# Designing a minibinder against an archaeal acylphosphatase

A tyrosine projects from a helix of the target, an acylphosphatase from Archaeoglobus sp., into a site that also spans strands and loops. A three-helix minibinder of 63 residues is modelled against it. All structures and binding outcomes here come from computer prediction, not from measurement.

Target sequence: MKKRILIGKVHDVGYRPYLLGLAESLEIERFFAENTFADGKQAVEILVDDEEDKVQLFIDIIKIKTPENAEVEQIAVEDYDGNVMKTESYYRYLQQCSWQRYSNLRRKYA

Starting binder: SEEETFKEAIKILERELGFPFTPAQIKFPKDVFAEIAKDARELGVSMKDTKEYFIDHIKDMYN

In silico complex, binder last:
């Protein structure tokens, strides 16, 4: 089951680490989240791909539990037809974007 | 140019992965490419090799 979830009007309050932590606790194999904009306001786009029961539980939890101080105006859920990266790869992306020294190019060509 | 190389790489990735990147999804490979291109400049790696490395790196995240 692949879902695209849009969470509208969020403050910059650690939403992506919260979402990743939830995905990992539910053992979701394929997960992506990124900040975007809806109507000129900050939003978060989430892609999830796992078994129906895990994906539905993820959706149910995000509708009732949010990061401290988050203001969530709406949550839209729709089917997604593309691919979703591995949760493990997304975790490494979050670390490596903050830490430039993790590029593997130097190891290959140095 | 690096921007032209990135745009070419994205077209190849979308074709080989079989789906288009959304505007939110493109931010991830854009940041990764900027990091790889910086290292490639310091090491004297050609733009062709930089593009190939970037494409393989992104594909591995979807395997």

Each trial alters the working design, the best binder so far, and is compared with it.

## The binder's first loop and second helix

Problem 1. Binder Pro20, in the first loop, has no steady contact with the target. What does P20K do?

Solution. It brings a predicted gain and joins the working design. Lys20 makes no steady contact either, but binder Val32 now packs on target Tyr93, and binder Met61 gains contacts with target Met85 and Ser89, while binder Ala24 leaves target Glu34. Removing proline's rigid ring may let the binder settle differently.

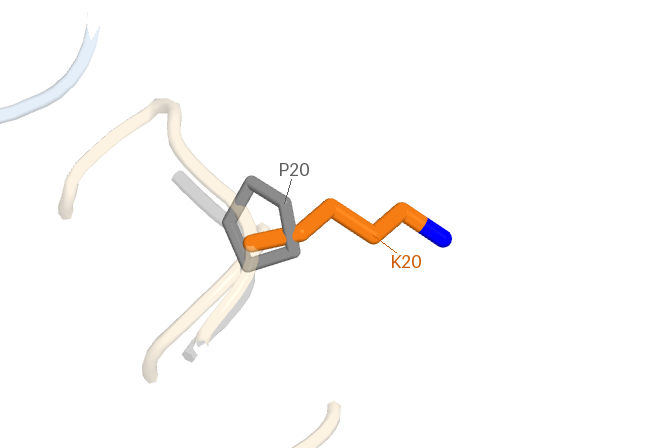
P20K, with no target residue near enough to draw; close-ups show old side chains in gray, new ones in orange and target residues in blue. Throughout, dashed lines are the polar contacts of just the one model drawn; the description keeps to bonds found in a majority of the models.

Problem 2. Binder Phe19 packs on Gly82 and Asn83 in a target loop. How does F19Y fare?

Solution. The predicted loss is large, and no reliable bound structure emerges. The added hydroxyl may find neither room nor a hydrogen-bond partner against this loop.

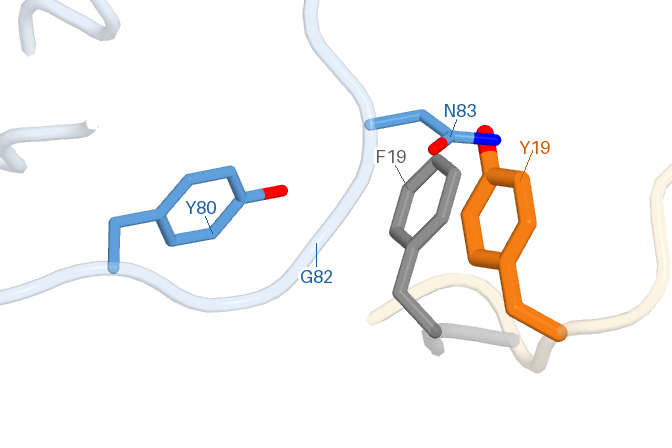
F19Y beside target Tyr80, Gly82 and Asn83.

Problem 3. Binder Glu35, on the second helix, only grazes target Gln96 and Gln100. What follows from E35D?

Solution. Predicted binding is essentially unchanged, so Glu35 stays. Asp35 forms a salt bridge with target Arg101, and binder Asp39 packs on target Leu105. An exposed ion pair may barely repay the cost of shedding water.

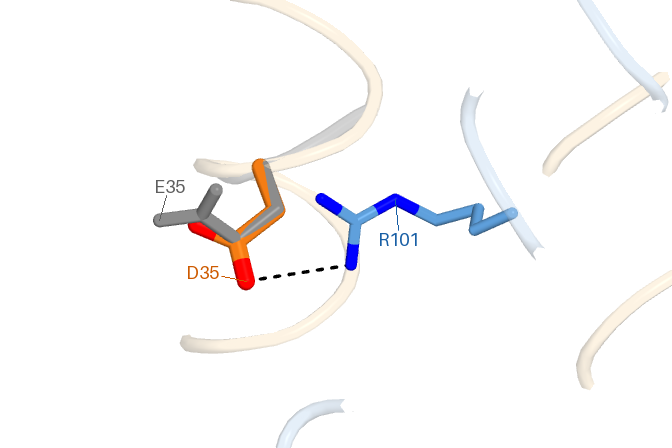
E35D beside target Arg101.

## The target's strands and the neighboring loop

Problem 4. Binder Gln25 packs on target Phe32 and Leu47 and hydrogen-bonds to target Tyr80. What is the effect of Q25S?

Solution. The variant is expected to be a much weaker binder, and its placement becomes uncertain. Serine is polar too, but probably too short to cover the hydrophobic pair or reach the tyrosine.

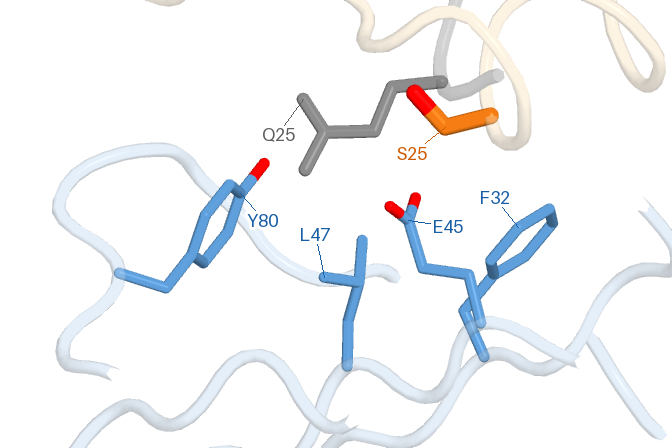
Q25S beside target Phe32, Glu45, Leu47 and Tyr80.

Problem 5. Binder Ala24 packs on target Thr36 and Glu45, and binder Phe28 on target Phe32, Met85 and Tyr93. Binder Asp31 hydrogen-bonds to that tyrosine and lies near the like-charged target Glu34. How does A24W/F28Y/D31Q compare?

Solution. It underperforms badly in silico, with no dependable docking. Tryptophan may crowd the strands, or the new hydroxyl may disturb a hydrophobic patch, but the three substitutions cannot be judged separately.

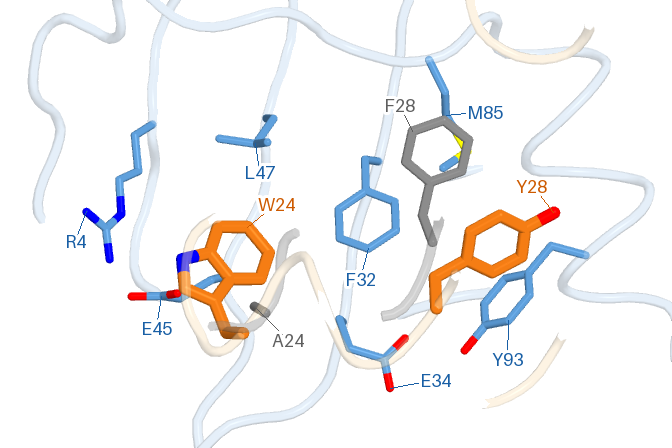
A24W and F28Y near target Phe32, Glu34, Glu45, Met85 and Tyr93.

Problem 6. Binder Ala24 meets target Thr36 and Glu45 from the start of the second helix. What does A24P do?

Solution. It is computed to be highly unfavorable, leaving the complex ill-defined. Proline lacks a backbone amide hydrogen, and its ring may distort how this helix end meets the strands.

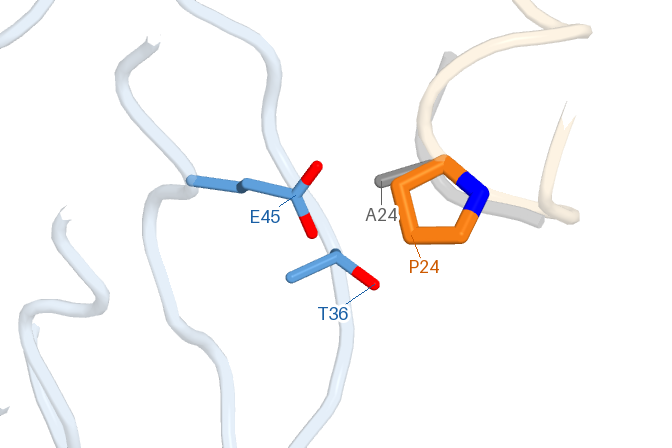
A24P beside target Thr36 and Glu45.

Problem 7. Binder Leu17, on the first helix, hydrogen-bonds through its backbone to target Asn83. Does L17E matter?

Solution. Predicted binding is weaker, and no trustworthy arrangement is found. Glutamate has the same backbone, so the leucine side chain may help to hold that backbone in place.

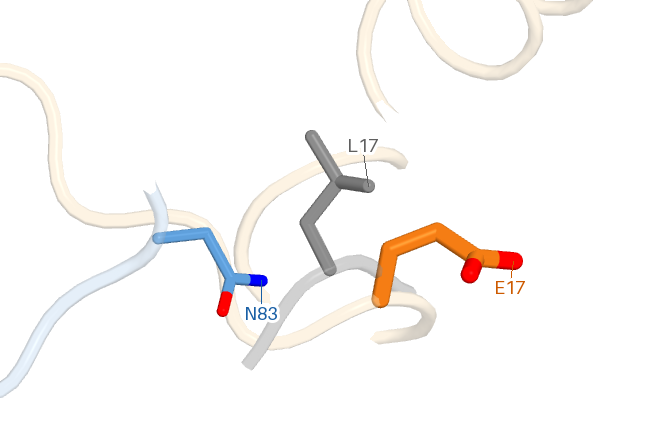
L17E beside target Asn83.

Problem 8. Binder Tyr62, on the third helix, packs on target Asn83, Val84 and Met85, and its backbone hydrogen-bonds to target Arg30. What happens with Y62Q?

Solution. A large predicted loss follows, without a convincing bound position. Glutamine can make hydrogen bonds but probably cannot replace a broad ring lying across three loop residues.

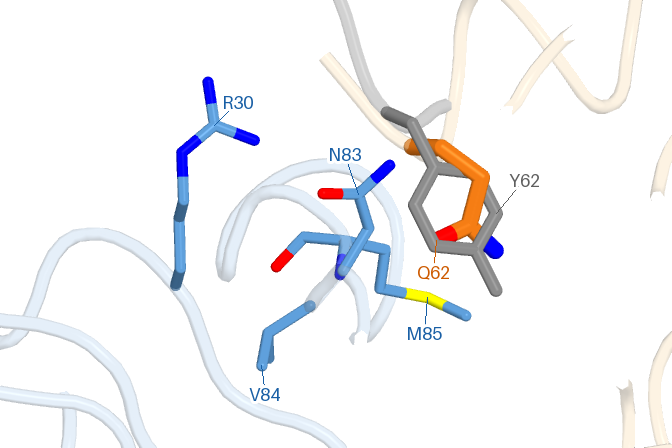
Y62Q beside target Arg30, Asn83, Val84 and Met85.

Problem 9. Binder Ala24 still rests against target Thr36 and Glu45. How does A24E fare?

Solution. Predicted binding is far weaker, and the binder cannot be placed with confidence. The new carboxylate would sit near target Glu45 and Glu34, so charge repulsion is a likely cause.

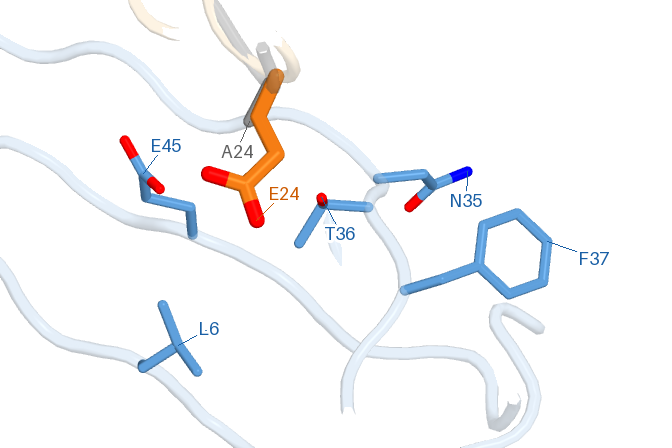
A24E near target Asn35, Thr36, Phe37 and Glu45.

## Along the target's helices

Problem 10. Binder Lys48, on the third helix, makes no lasting target contact. What does the charge reversal K48E do?

Solution. The prediction hardly moves, and Lys48 is retained. Glu48 also stays clear of the target, which probably explains the indifference to charge.

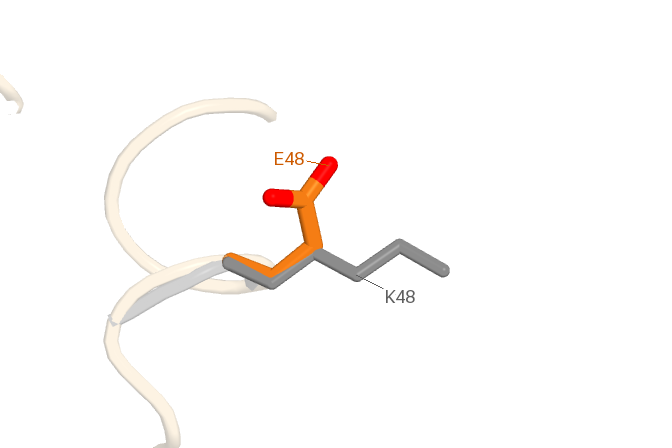
K48E, with no target residue near enough to draw.

Problem 11. Binder His57, further along that helix, also lacks a steady contact. What comes of H57Y?

Solution. The variant outperforms the working design in silico and replaces it. Tyr57 packs on target Arg101 and hydrogen-bonds to it. Binder Leu43 and Val45 gain packing on target Tyr102 and Ala110 respectively, and binder Tyr53 bonds to the backbone of target Arg101. The longer aromatic side chain plausibly spans a gap that histidine leaves open.

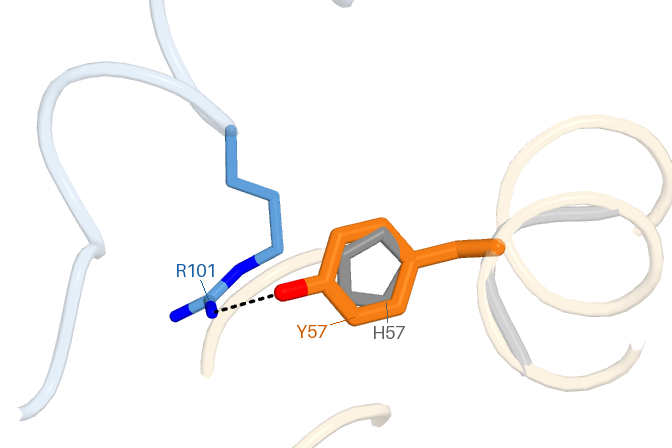
H57Y beside target Arg101.

Problem 12. Binder Pro29, within the second helix, has no steady target contact, and binder Asp31 now just brushes target Tyr93. Binder Val45, in the second loop, packs on target Tyr109 and Ala110. What does P29A/D31E/V45I achieve?

Solution. The predicted gain is large, and all three are carried forward. Ile45 packs on target Leu105 and Tyr109, Ala29 remains out of contact, and Glu31 lies near target Glu34 despite their shared charge. Binder Gln25 and Lys27 gain hydrogen bonds to the backbones of target Asn83 and Asn35 respectively, while binder Ile36 and Tyr53 leave target Arg101. A more regular helix and fuller hydrophobic packing could both help, but no substitution is tested alone.

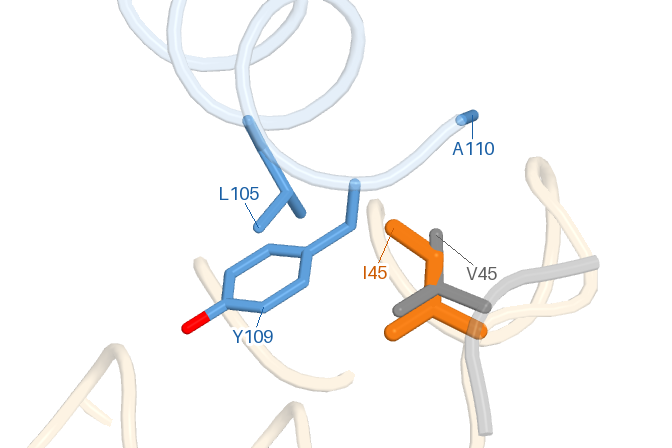
V45I beside target Leu105, Tyr109 and Ala110.

## The binder's first helix and the wider interface

Problem 13. Binder Lys7, on the first helix, forms no stable contact with the target. What is the effect of K7E?

Solution. The computed outcome is neutral, and the substitution is not kept. Glu7 is also out of contact, so its charge probably matters little to the target.

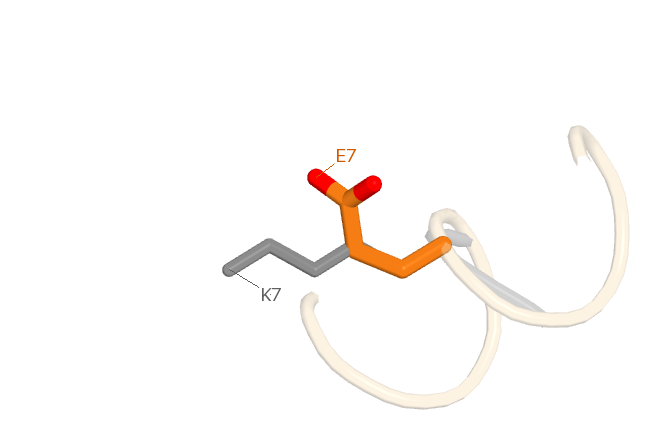
K7E, with no target residue near enough to draw.

Problem 14. Binder Phe19 continues to pack on target Gly82 and Asn83. How does F19L compare?

Solution. It is computed to be unfavorable. Leu19 keeps target Asn83 but loses Gly82, and binder Gln25 loses its bond to the Asn83 backbone. Together with F19Y, this suggests that a flat, nonpolar ring best suits the backbone exposed at the glycine.

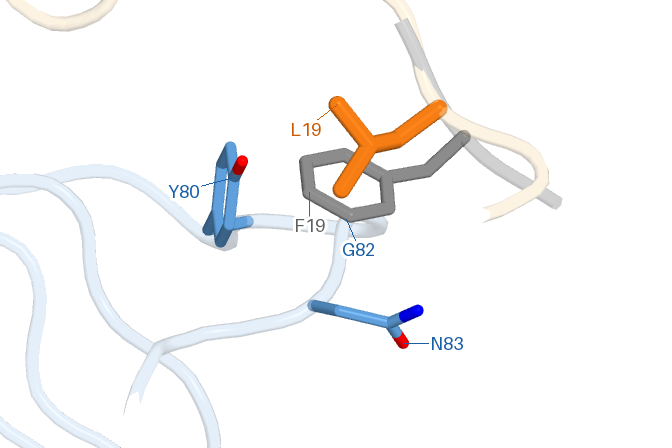
F19L beside target Tyr80, Gly82 and Asn83.

Problem 15. Binder Phe6, on the first helix, has no consistent target contact. What does F6L do?

Solution. Predicted binding stays about level, and Phe6 remains. Leu6 is likewise away from the interface and may serve the binder's fold equally well.

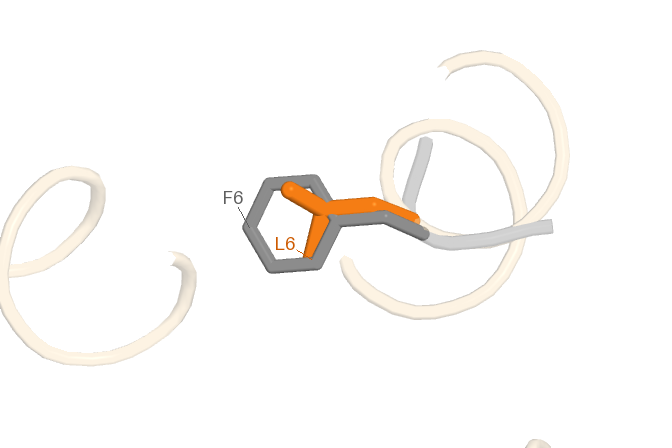
F6L, with no target residue near enough to draw.

Problem 16. Binder Leu17 bonds through its backbone to target Asn83, binder Ala24 packs on target Glu34 and Glu45, and binder Glu35 now forms a salt bridge with target Arg101. What results from L17F/A24M/E35S?

Solution. The variant is expected to be a weaker binder. Phe17 and Ser35 only graze their partners, losing the hydrogen bond and the salt bridge. Met24 adds target Thr36 to its contacts, so a longer side chain can fit here, and binder Thr22, Met61 and Asn63 gain contacts too. The lost polar interactions may outweigh these additions, though no single substitution can be blamed.

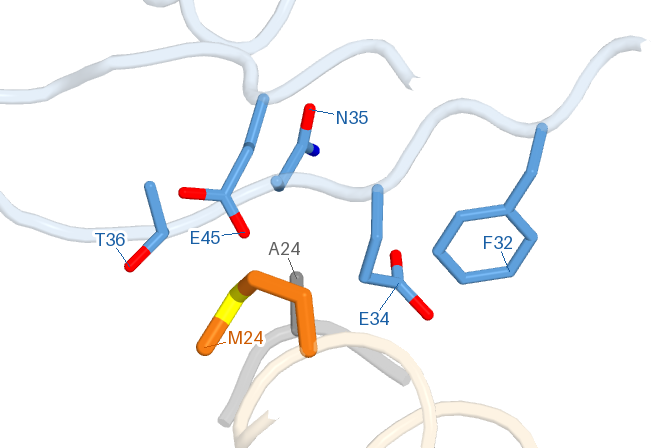
A24M near target Phe32, Glu34, Asn35, Thr36 and Glu45.

Problem 17. Binder Gln25 packs on target Phe32 and Leu47 and bonds to target Tyr80 and Asn83. Binder Tyr53 packs on target Leu105, Lys108 and Tyr109. Binder Tyr57 now packs on target Tyr93 and bonds to target Gln96. How does Q25Y/Y53E/Y57F fare?

Solution. It underperforms in silico. Tyr25 packs on target Phe32 and Met85 but makes neither hydrogen bond, Phe57 keeps only its packing, and binder Leu17 loses its bond to target Asn83. Glu53 gains a salt bridge with target Lys108 and a hydrogen bond to target Tyr109. These apparently fail to offset the losses, although the individual effects are unknown.

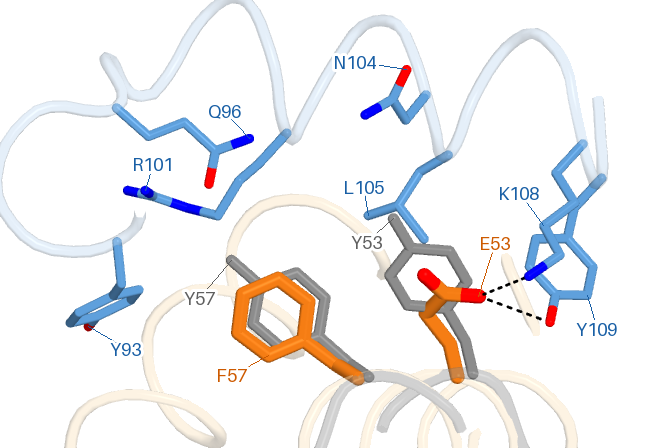
Y53E and Y57F near target Tyr93, Gln96, Leu105, Lys108 and Tyr109.

Problem 18. Binder Tyr62 still lies across target Asn83, Val84 and Met85, its backbone bonded to target Arg30. What does Y62Q do in the present working design?

Solution. It gives a predicted loss, smaller than before, and this time a bound structure is obtained. Gln62 hydrogen-bonds to target Asn83 but gives up the packing and the Arg30 bond. Binder Met61 loses target Lys86 and Ser89, and binder Leu17 loses target Asn83, despite new contacts between the second helix and the target's strands. The ring probably steadies this whole edge of the interface.

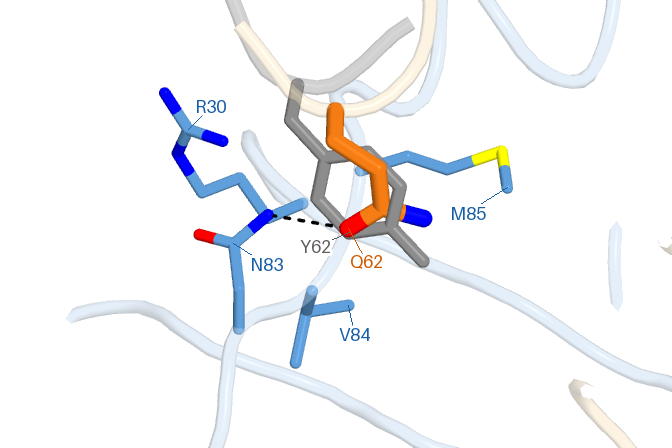
Y62Q beside target Arg30, Asn83, Val84 and Met85.

## What the target wants from a binder

The best design comes from trial 12 and carries P20K/P29A/D31E/V45I/H57Y. Its modelled interface is confident, and it is expected to be a much stronger binder than the starting design.

Final binder: SEEETFKEAIKILERELGFKFTPAQIKFAKEVFAEIAKDARELGISMKDTKEYFIDYIKDMYN

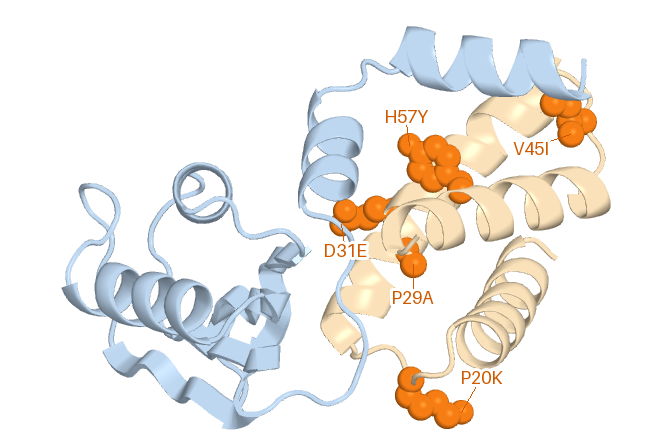
The final complex, with the target in pale blue, the binder in pale orange and side chains that differ from the start as orange spheres.

Around the target's Asn83 loop, the predictions favor phenylalanine at binder position 19, tyrosine at 62 and leucine at 17. Against the strands they favor alanine at 24 and glutamine at 25, which combines packing with hydrogen bonds. Binder Phe28, Val32 and Met61 surround target Tyr93, though none is varied alone.

Along the target's helices, the predictions favor tyrosine over histidine at binder position 57. Binder Leu43, Ile45 and Tyr53 cover target Leu105 with hydrophobic surface, and either acid at binder position 35 can pair with target Arg101. Replacing the binder's prolines at 20 and 29 accompanies predicted gains, with only the former tested alone, while positions 6, 7 and 48 tolerate the substitutions tried.

The predictions argue against tyrosine or leucine at binder position 19, proline or glutamate at 24, glutamate at 17, serine at 25 and glutamine at 62.